# Shaping a nanobody against a Eubacteriales phage protein

The target is a phage protein from Eubacteriales.

Target sequence: MKYNKSEIMKSAWEMVRKIKCSMSRALKEAWAEAKIKAMKSIKFVDGMEITSPNGFTRILNRWTKYDRDRVYINGGSRKGDGYVELNTGRAHLNGTLVYQEQIAEMILNMDFGA

Starting nanobody, numbered sequentially along the chain: QVQLVESGGGLVQAGGSLRLSCAASGFTSSLRSAGWYRQAPGKEREFVAAINWNNGNTYYADSVKGRFTISRDNAKNTVYLQMNSLKPEDTAVYYCAVVTGLTSLDEEEFDYWGQGTQVTVSS

All structures and binding outcomes described here are computed predictions, and none has been measured.

## CDR3 beside target Arg90 and Ala91

The first design mutates binder leucine 102 to lysine, with the starting nanobody as the baseline. Leu102 forms a backbone hydrogen bond with target Ala91 and packs against Ala91, Glu101, Ala104 and Glu105. When lysine is introduced, the predicted complex is much weaker. No reliable binding pose emerges. Despite the nearby glutamates, this site probably suits a nonpolar side chain that can lie against the alanines.

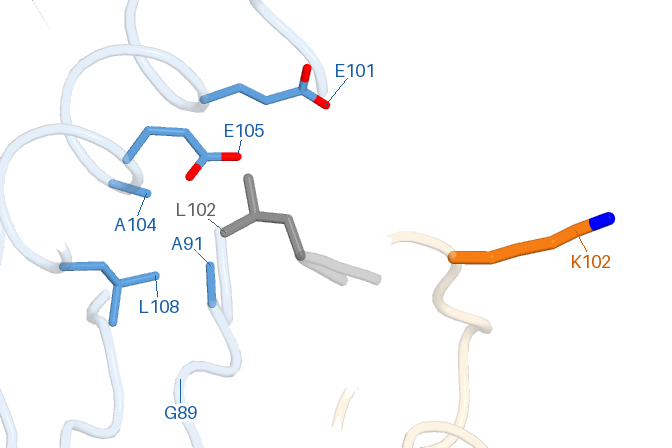
Leucine 102 to lysine is overlaid on the baseline pose, with the old side chain gray, the new one orange, and target residues including Ala91 and Glu105 blue. The close-ups each come from a single predicted structure, whose polar contacts are dashed; some don't hold up in repeat predictions, and the text doesn't count them.

The next design mutates binder glycine 101 to leucine and leucine 102 to glutamine. The Gly101 backbone hydrogen-bonds to target Arg90, while Leu102 rests on target Ala91 and Ala104. If both mutations are made, binding is expected to be far poorer. The nanobody's placement becomes uncertain. Losing Leu102 is a plausible cause, although the two effects cannot be separated.

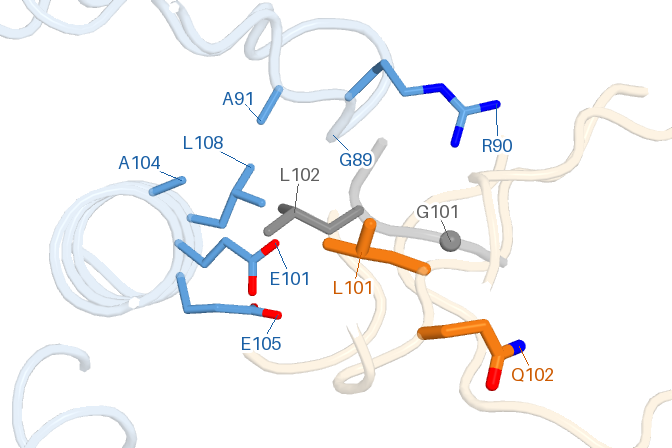
Glycine 101 to leucine and leucine 102 to glutamine are overlaid on the baseline pose near target Arg90, Ala91 and Glu105.

Binder Ser104 only grazes target Arg90. The predicted outcome for serine 104 to valine, relative to the baseline, is a loss. Valine packs against Arg90, and binder Glu109 no longer sits near the like charge of target Glu85. Both changes sound helpful, so the contacts do not explain the result.

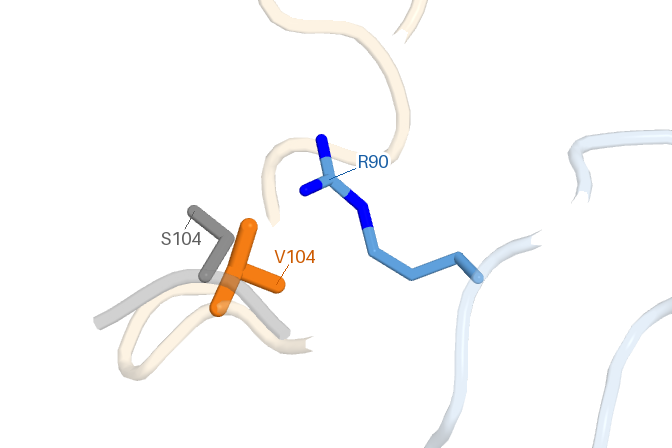
Serine 104 to valine is shown beside target Arg90.

Another design combines leucine 102 to glutamine with serine 104 to arginine, altering the binder's packing at target Ala91 and its light contact with Arg90. Checked computationally, the pair looks like a large downgrade. Its contacts cannot be assigned with confidence. Replacing the nonpolar leucine is again a suspect, but arginine may contribute.

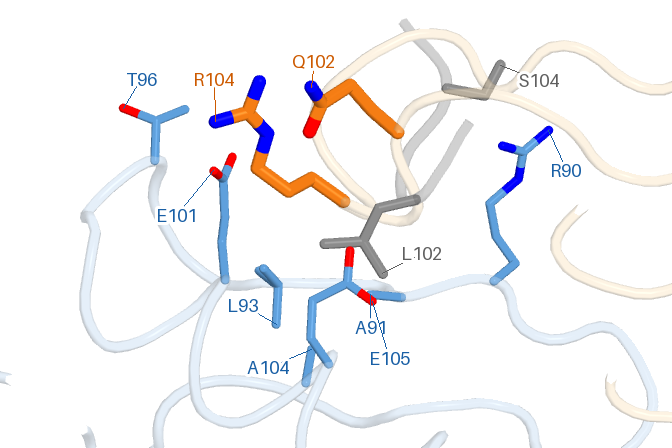
Leucine 102 to glutamine and serine 104 to arginine are overlaid on the baseline pose near target Arg90, Leu93 and Glu101.

## The loops along target Thr88 to His92 and Leu108 to Met110

Binder Ser33 in CDR1 and Asn57 in CDR2 hydrogen-bond to the target backbone at Thr88 and Met110, respectively. This design mutates serine 33 to aspartate and asparagine 57 to methionine. Against the target, it is predicted to perform far worse than the baseline, and it has no dependable pose. Neither new side chain can donate a hydrogen bond, which may matter at either site.

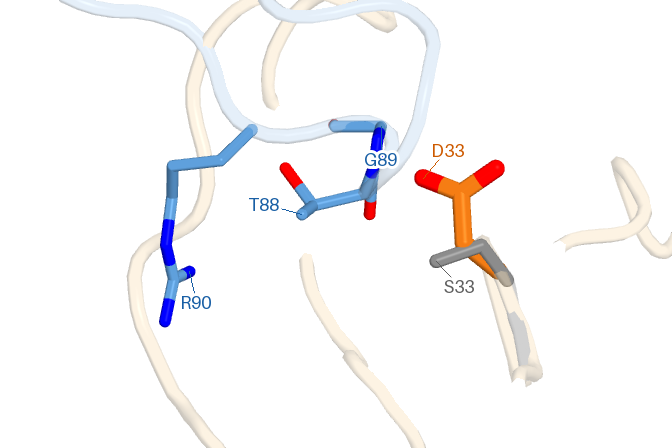
Serine 33 to aspartate is overlaid on the baseline pose near target Thr88, Gly89 and Arg90.

Next, binder asparagine 55 to aspartate accompanies leucine 102 to asparagine. Asn55 hydrogen-bonds to the backbone of target Leu108, Asn109 and Met110, and Leu102 occupies the patch around target Ala91. For this pair, the computed verdict is strongly unfavorable. The binding geometry is unresolved. Losing a hydrogen bond donor at 55, nonpolar packing at 102, or both could be responsible.

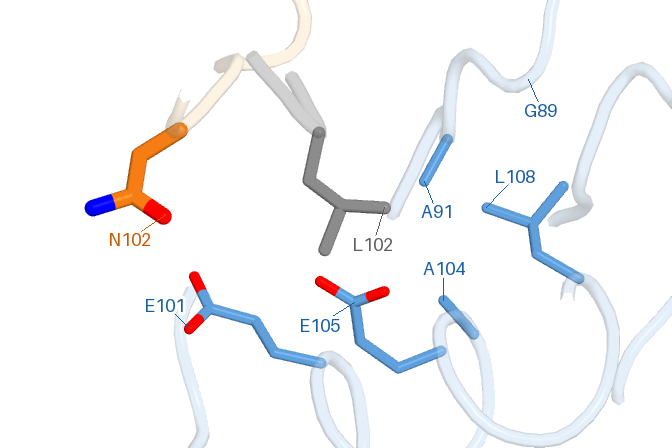
Leucine 102 to asparagine is overlaid on the baseline pose near target Ala91, Glu101 and Ala104.

Binder Thr103 packs against target Ala91, and its backbone bonds to target Arg90. When threonine 103 is mutated to leucine, the modelled complex is weaker. No trustworthy pose shows why, though the smaller, beta-branched threonine may help hold the loop's shape.

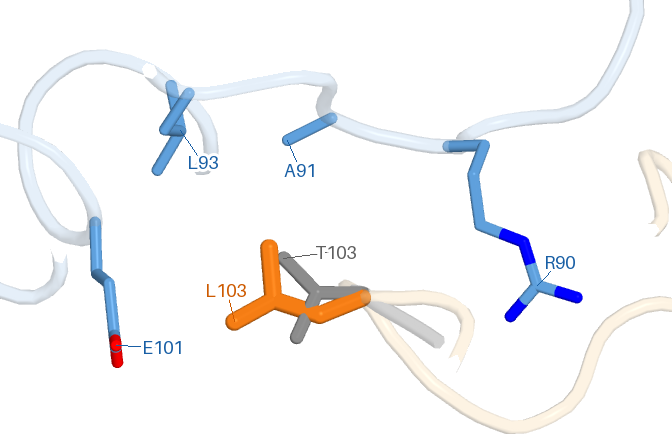
Threonine 103 to leucine is shown with target Arg90, Ala91 and Leu93.

Binder Glu109 hydrogen-bonds to target Thr88 and His92, reaches Arg90 through its backbone, and lies near the like charge of target Glu85. If glutamate 109 is mutated to isoleucine, predicted binding is poorer. The new contacts are uncertain. Isoleucine cannot form side-chain hydrogen bonds, which perhaps costs more than removing the repulsion gains.

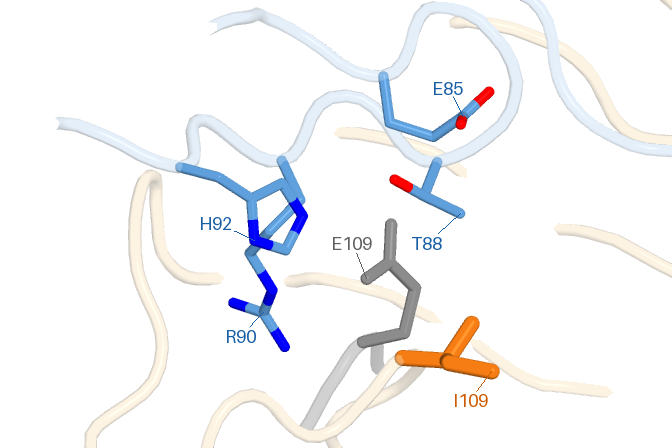
Glutamate 109 to isoleucine is shown with target Glu85, Thr88, Arg90 and His92.

## CDR1 at target Glu105 and Thr88

Binder Arg32 forms a salt bridge with target Glu105. The computed outcome for arginine 32 to glycine, with the starting nanobody still the baseline, is a large loss. The binder cannot be placed reliably. Glycine removes the positive charge and may also loosen the loop.

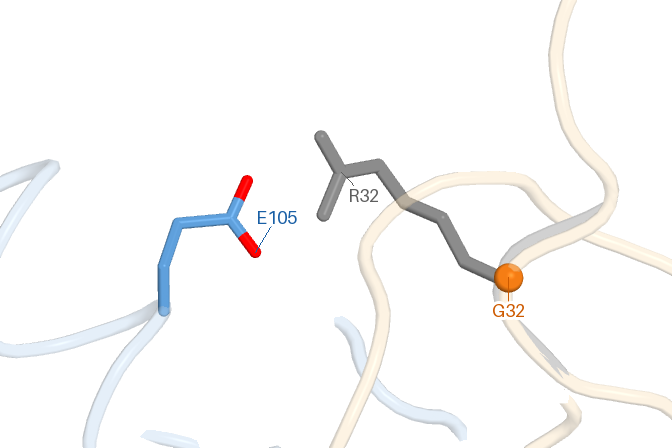
Arginine 32 to glycine is overlaid on the baseline pose beside target Glu105.

The following design mutates binder serine 33 to glutamine, replacing a side chain that bonds to the backbone of target Thr88. Checked computationally, it looks like an upgrade, and it becomes the baseline. Gln33 hydrogen-bonds to the backbone of target Leu86 and Asn87 and packs against Thr88 and Gly89. Its longer reach seems to outweigh losses elsewhere, including the contacts of binder Ala50 with target Asn87 and binder Asn52 with target Leu108.

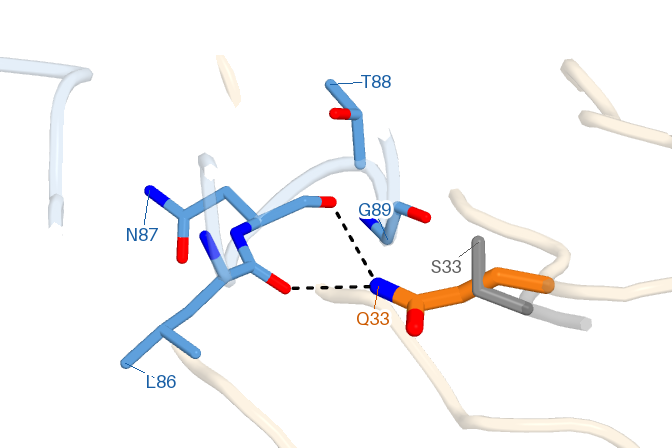
Serine 33 to glutamine is shown with target Leu86, Asn87, Thr88 and Gly89.

## CDR3 around target Arg90

In this baseline, binder Ser104 packs against target Arg90. With serine 104 mutated to arginine, the nanobody is predicted to perform worse than the baseline. Arg104 forms a salt bridge with target Glu101 and bonds to the backbone of target Gly95, but the pose shifts. These attractive contacts may come at the expense of the overall fit.

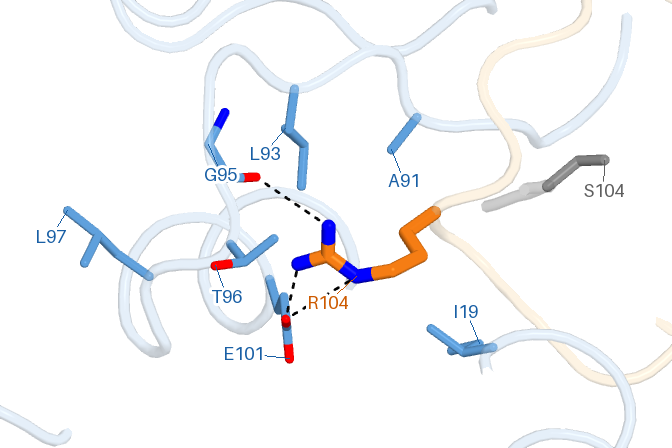
Serine 104 to arginine is shown near target Gly95 and Glu101, with the old binder overlaid on the new pose.

Binder serine 104 to methionine is then paired with aspartate 111 to glutamate. Both original residues meet target Arg90, Ser104 by packing and Asp111 by a salt bridge. Here the predicted verdict is strongly unfavorable. Met104 still packs against Arg90, but Glu111 scarcely contacts it. Binder Glu109 also loses its bond to Arg90, and binder Val99 leaves target Thr88. The salt bridge may require aspartate's shorter length, although neither mutation is tested alone.

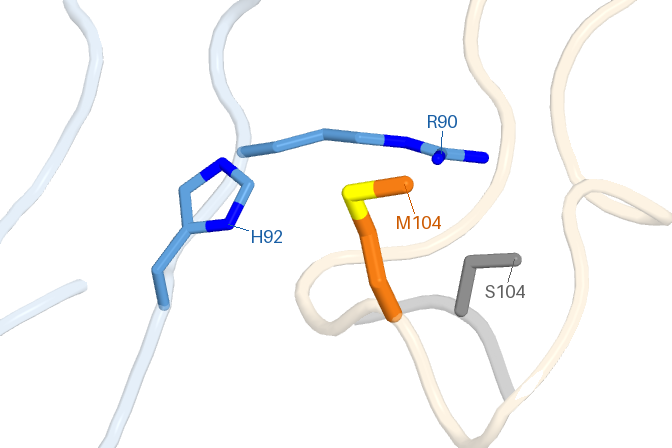
Serine 104 to methionine is shown near target Arg90 and His92, with the old binder overlaid on the new pose.

Another design mutates binder glutamine 33 to serine and aspartate 111 to tyrosine. Gln33 lies along target Leu86 to Gly89, and Asp111 pairs with target Arg90. When both mutations are introduced, the predicted complex is much weaker, with no well-defined pose. Serine undoes the earlier gain and tyrosine cannot form a salt bridge, so both may contribute.

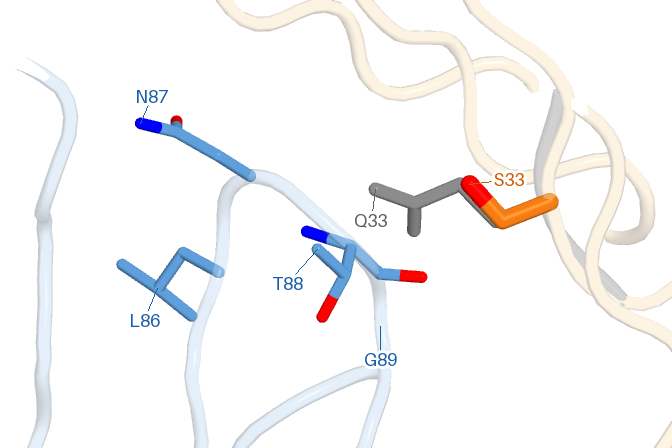
Glutamine 33 to serine is overlaid on the baseline pose near target Leu86 to Gly89.

Binder glycine 101 to leucine is now combined with serine 104 to arginine. Gly101 bonds to target Arg90 through its backbone, and Ser104 rests against the same residue. If both mutations are made, binding is expected to be better, and both join Gln33 in the baseline.

Leu101 keeps the backbone bond and packs against Glu14, Met15 and Lys18 on a target helix, while binder Thr103 gains contact with target Leu93. Arg104 packs against target Arg90, close to the positive charges of that residue and Lys18. Since the arginine alone is unfavorable, the gain probably comes from leucine covering the helix.

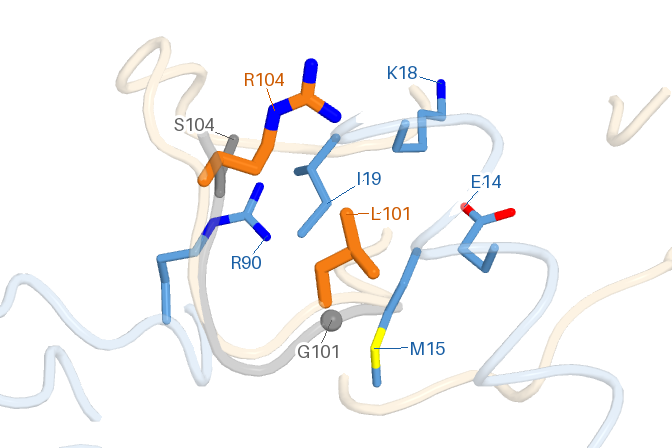
Glycine 101 to leucine and serine 104 to arginine are shown near target Glu14, Met15, Lys18 and Arg90, with the old binder overlaid on the new pose.

## The target helices and the flanks of Arg90

The next design mutates binder asparagine 54 to tyrosine and arginine 104 to lysine. Asn54 packs against target Lys37, and Arg104 against target Arg90. Relative to the baseline, the predicted outcome is a large loss. Tyr54 finds no lasting target contact, while Lys104 retains both packing and charge repulsion at Arg90. Losing the Lys37 contact may matter, but the lysine cannot be ruled out.

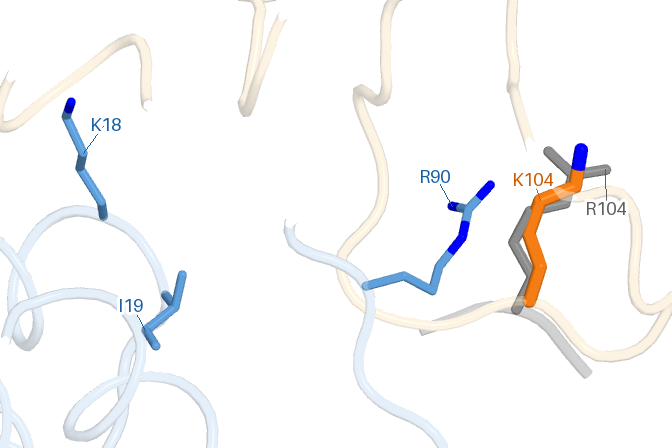
Arginine 104 to lysine is shown with target Lys18, Ile19 and Arg90.

Binder leucine 101 to serine changes the side chain lying on target Glu14, Met15 and Lys18. Checked computationally, this looks like a major downgrade. Ser101 lacks the helix contacts and only brushes target Arg90, and binder Phe110 loses its packing against target Thr88. This supports the inference that nonpolar bulk at 101 benefits the baseline.

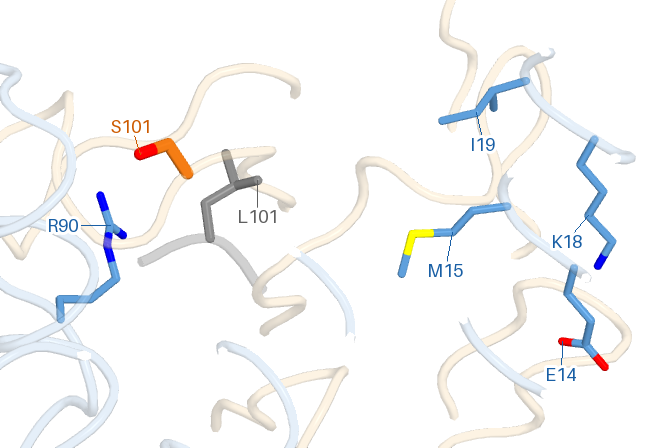
Leucine 101 to serine is shown with target Glu14, Met15, Lys18 and Arg90.

In the baseline, binder Arg32 forms salt bridges with target Glu33 and Glu105, near the like charge of Lys37. With arginine 32 mutated to tyrosine, the nanobody is predicted to perform far worse. Tyr32 packs against target Leu108, but the bridges disappear and binder Leu102 loses its packing against target Glu101 and Ala104. Together with the glycine design, this suggests that the position needs positive charge, for which bulk is no substitute.

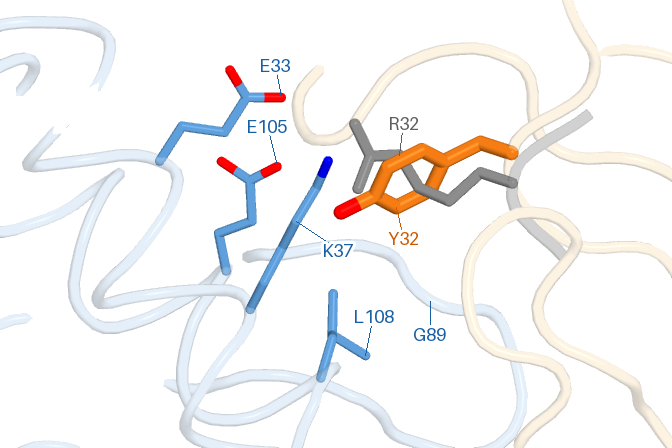
Arginine 32 to tyrosine is shown with target Glu33, Lys37, Glu105 and Leu108.

Binder Glu108 hydrogen-bonds through its backbone to target Arg90. For glutamate 108 to tryptophan, the computed verdict is unfavorable. Trp108 makes only glancing contact with Arg90. The bulky ring may displace the backbone, and losing a negative charge near the arginine may add to the cost.

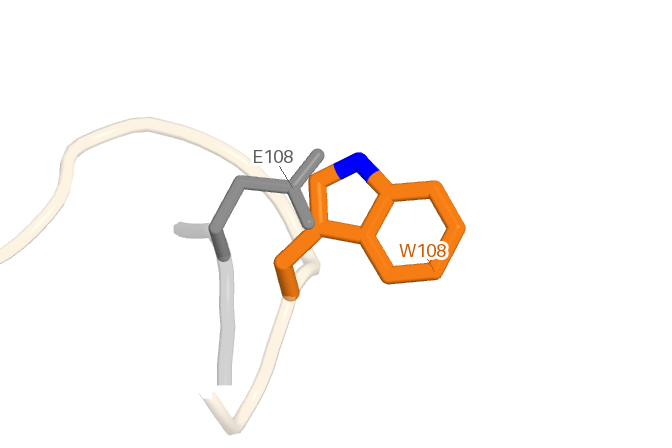
Glutamate 108 to tryptophan is shown with no target residue near enough to draw.

## The interface as a whole

The best design overall carries serine 33 to glutamine, glycine 101 to leucine and serine 104 to arginine. It is predicted to bind far better than the starting nanobody, and its interface is modelled with confidence.

Final sequence: QVQLVESGGGLVQAGGSLRLSCAASGFTSSLRQAGWYRQAPGKEREFVAAINWNNGNTYYADSVKGRFTISRDNAKNTVYLQMNSLKPEDTAVYYCAVVTLLTRLDEEEFDYWGQGTQVTVSS

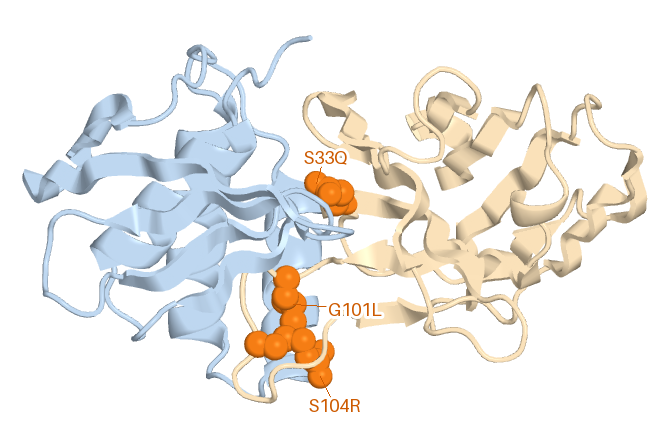
The final complex has the target in pale blue and the binder in pale orange, with the mutated side chains Gln33, Leu101 and Arg104 as orange spheres.

The predictions favor a binder that grips the target from Leu86 to Ala91 and extends onto the neighboring helices. In CDR3, they favor leucine at 101, against target Glu14, Met15 and Lys18, and leucine at 102, against target Ala91 and Ala104. In CDR1, they favor arginine at 32 to pair with target Glu33 and Glu105, and glutamine at 33 as a long, neutral partner for the target backbone.

Around target Arg90, they favor keeping binder Thr103, Glu108 and Glu109. Binder Asp111 and the asparagines at 54, 55 and 57 also appear worth keeping, though that evidence comes only from paired mutations. Binder Arg104 is accepted alongside Leu101 but shows no benefit of its own.

The predictions disfavor polar or charged replacements for either leucine, loss of the positive charge at 32, and removal of the acidic residues around target Arg90. They also caution against judging a mutation by its new contacts alone, since even an added salt bridge can accompany a shifted pose and weaker predicted binding.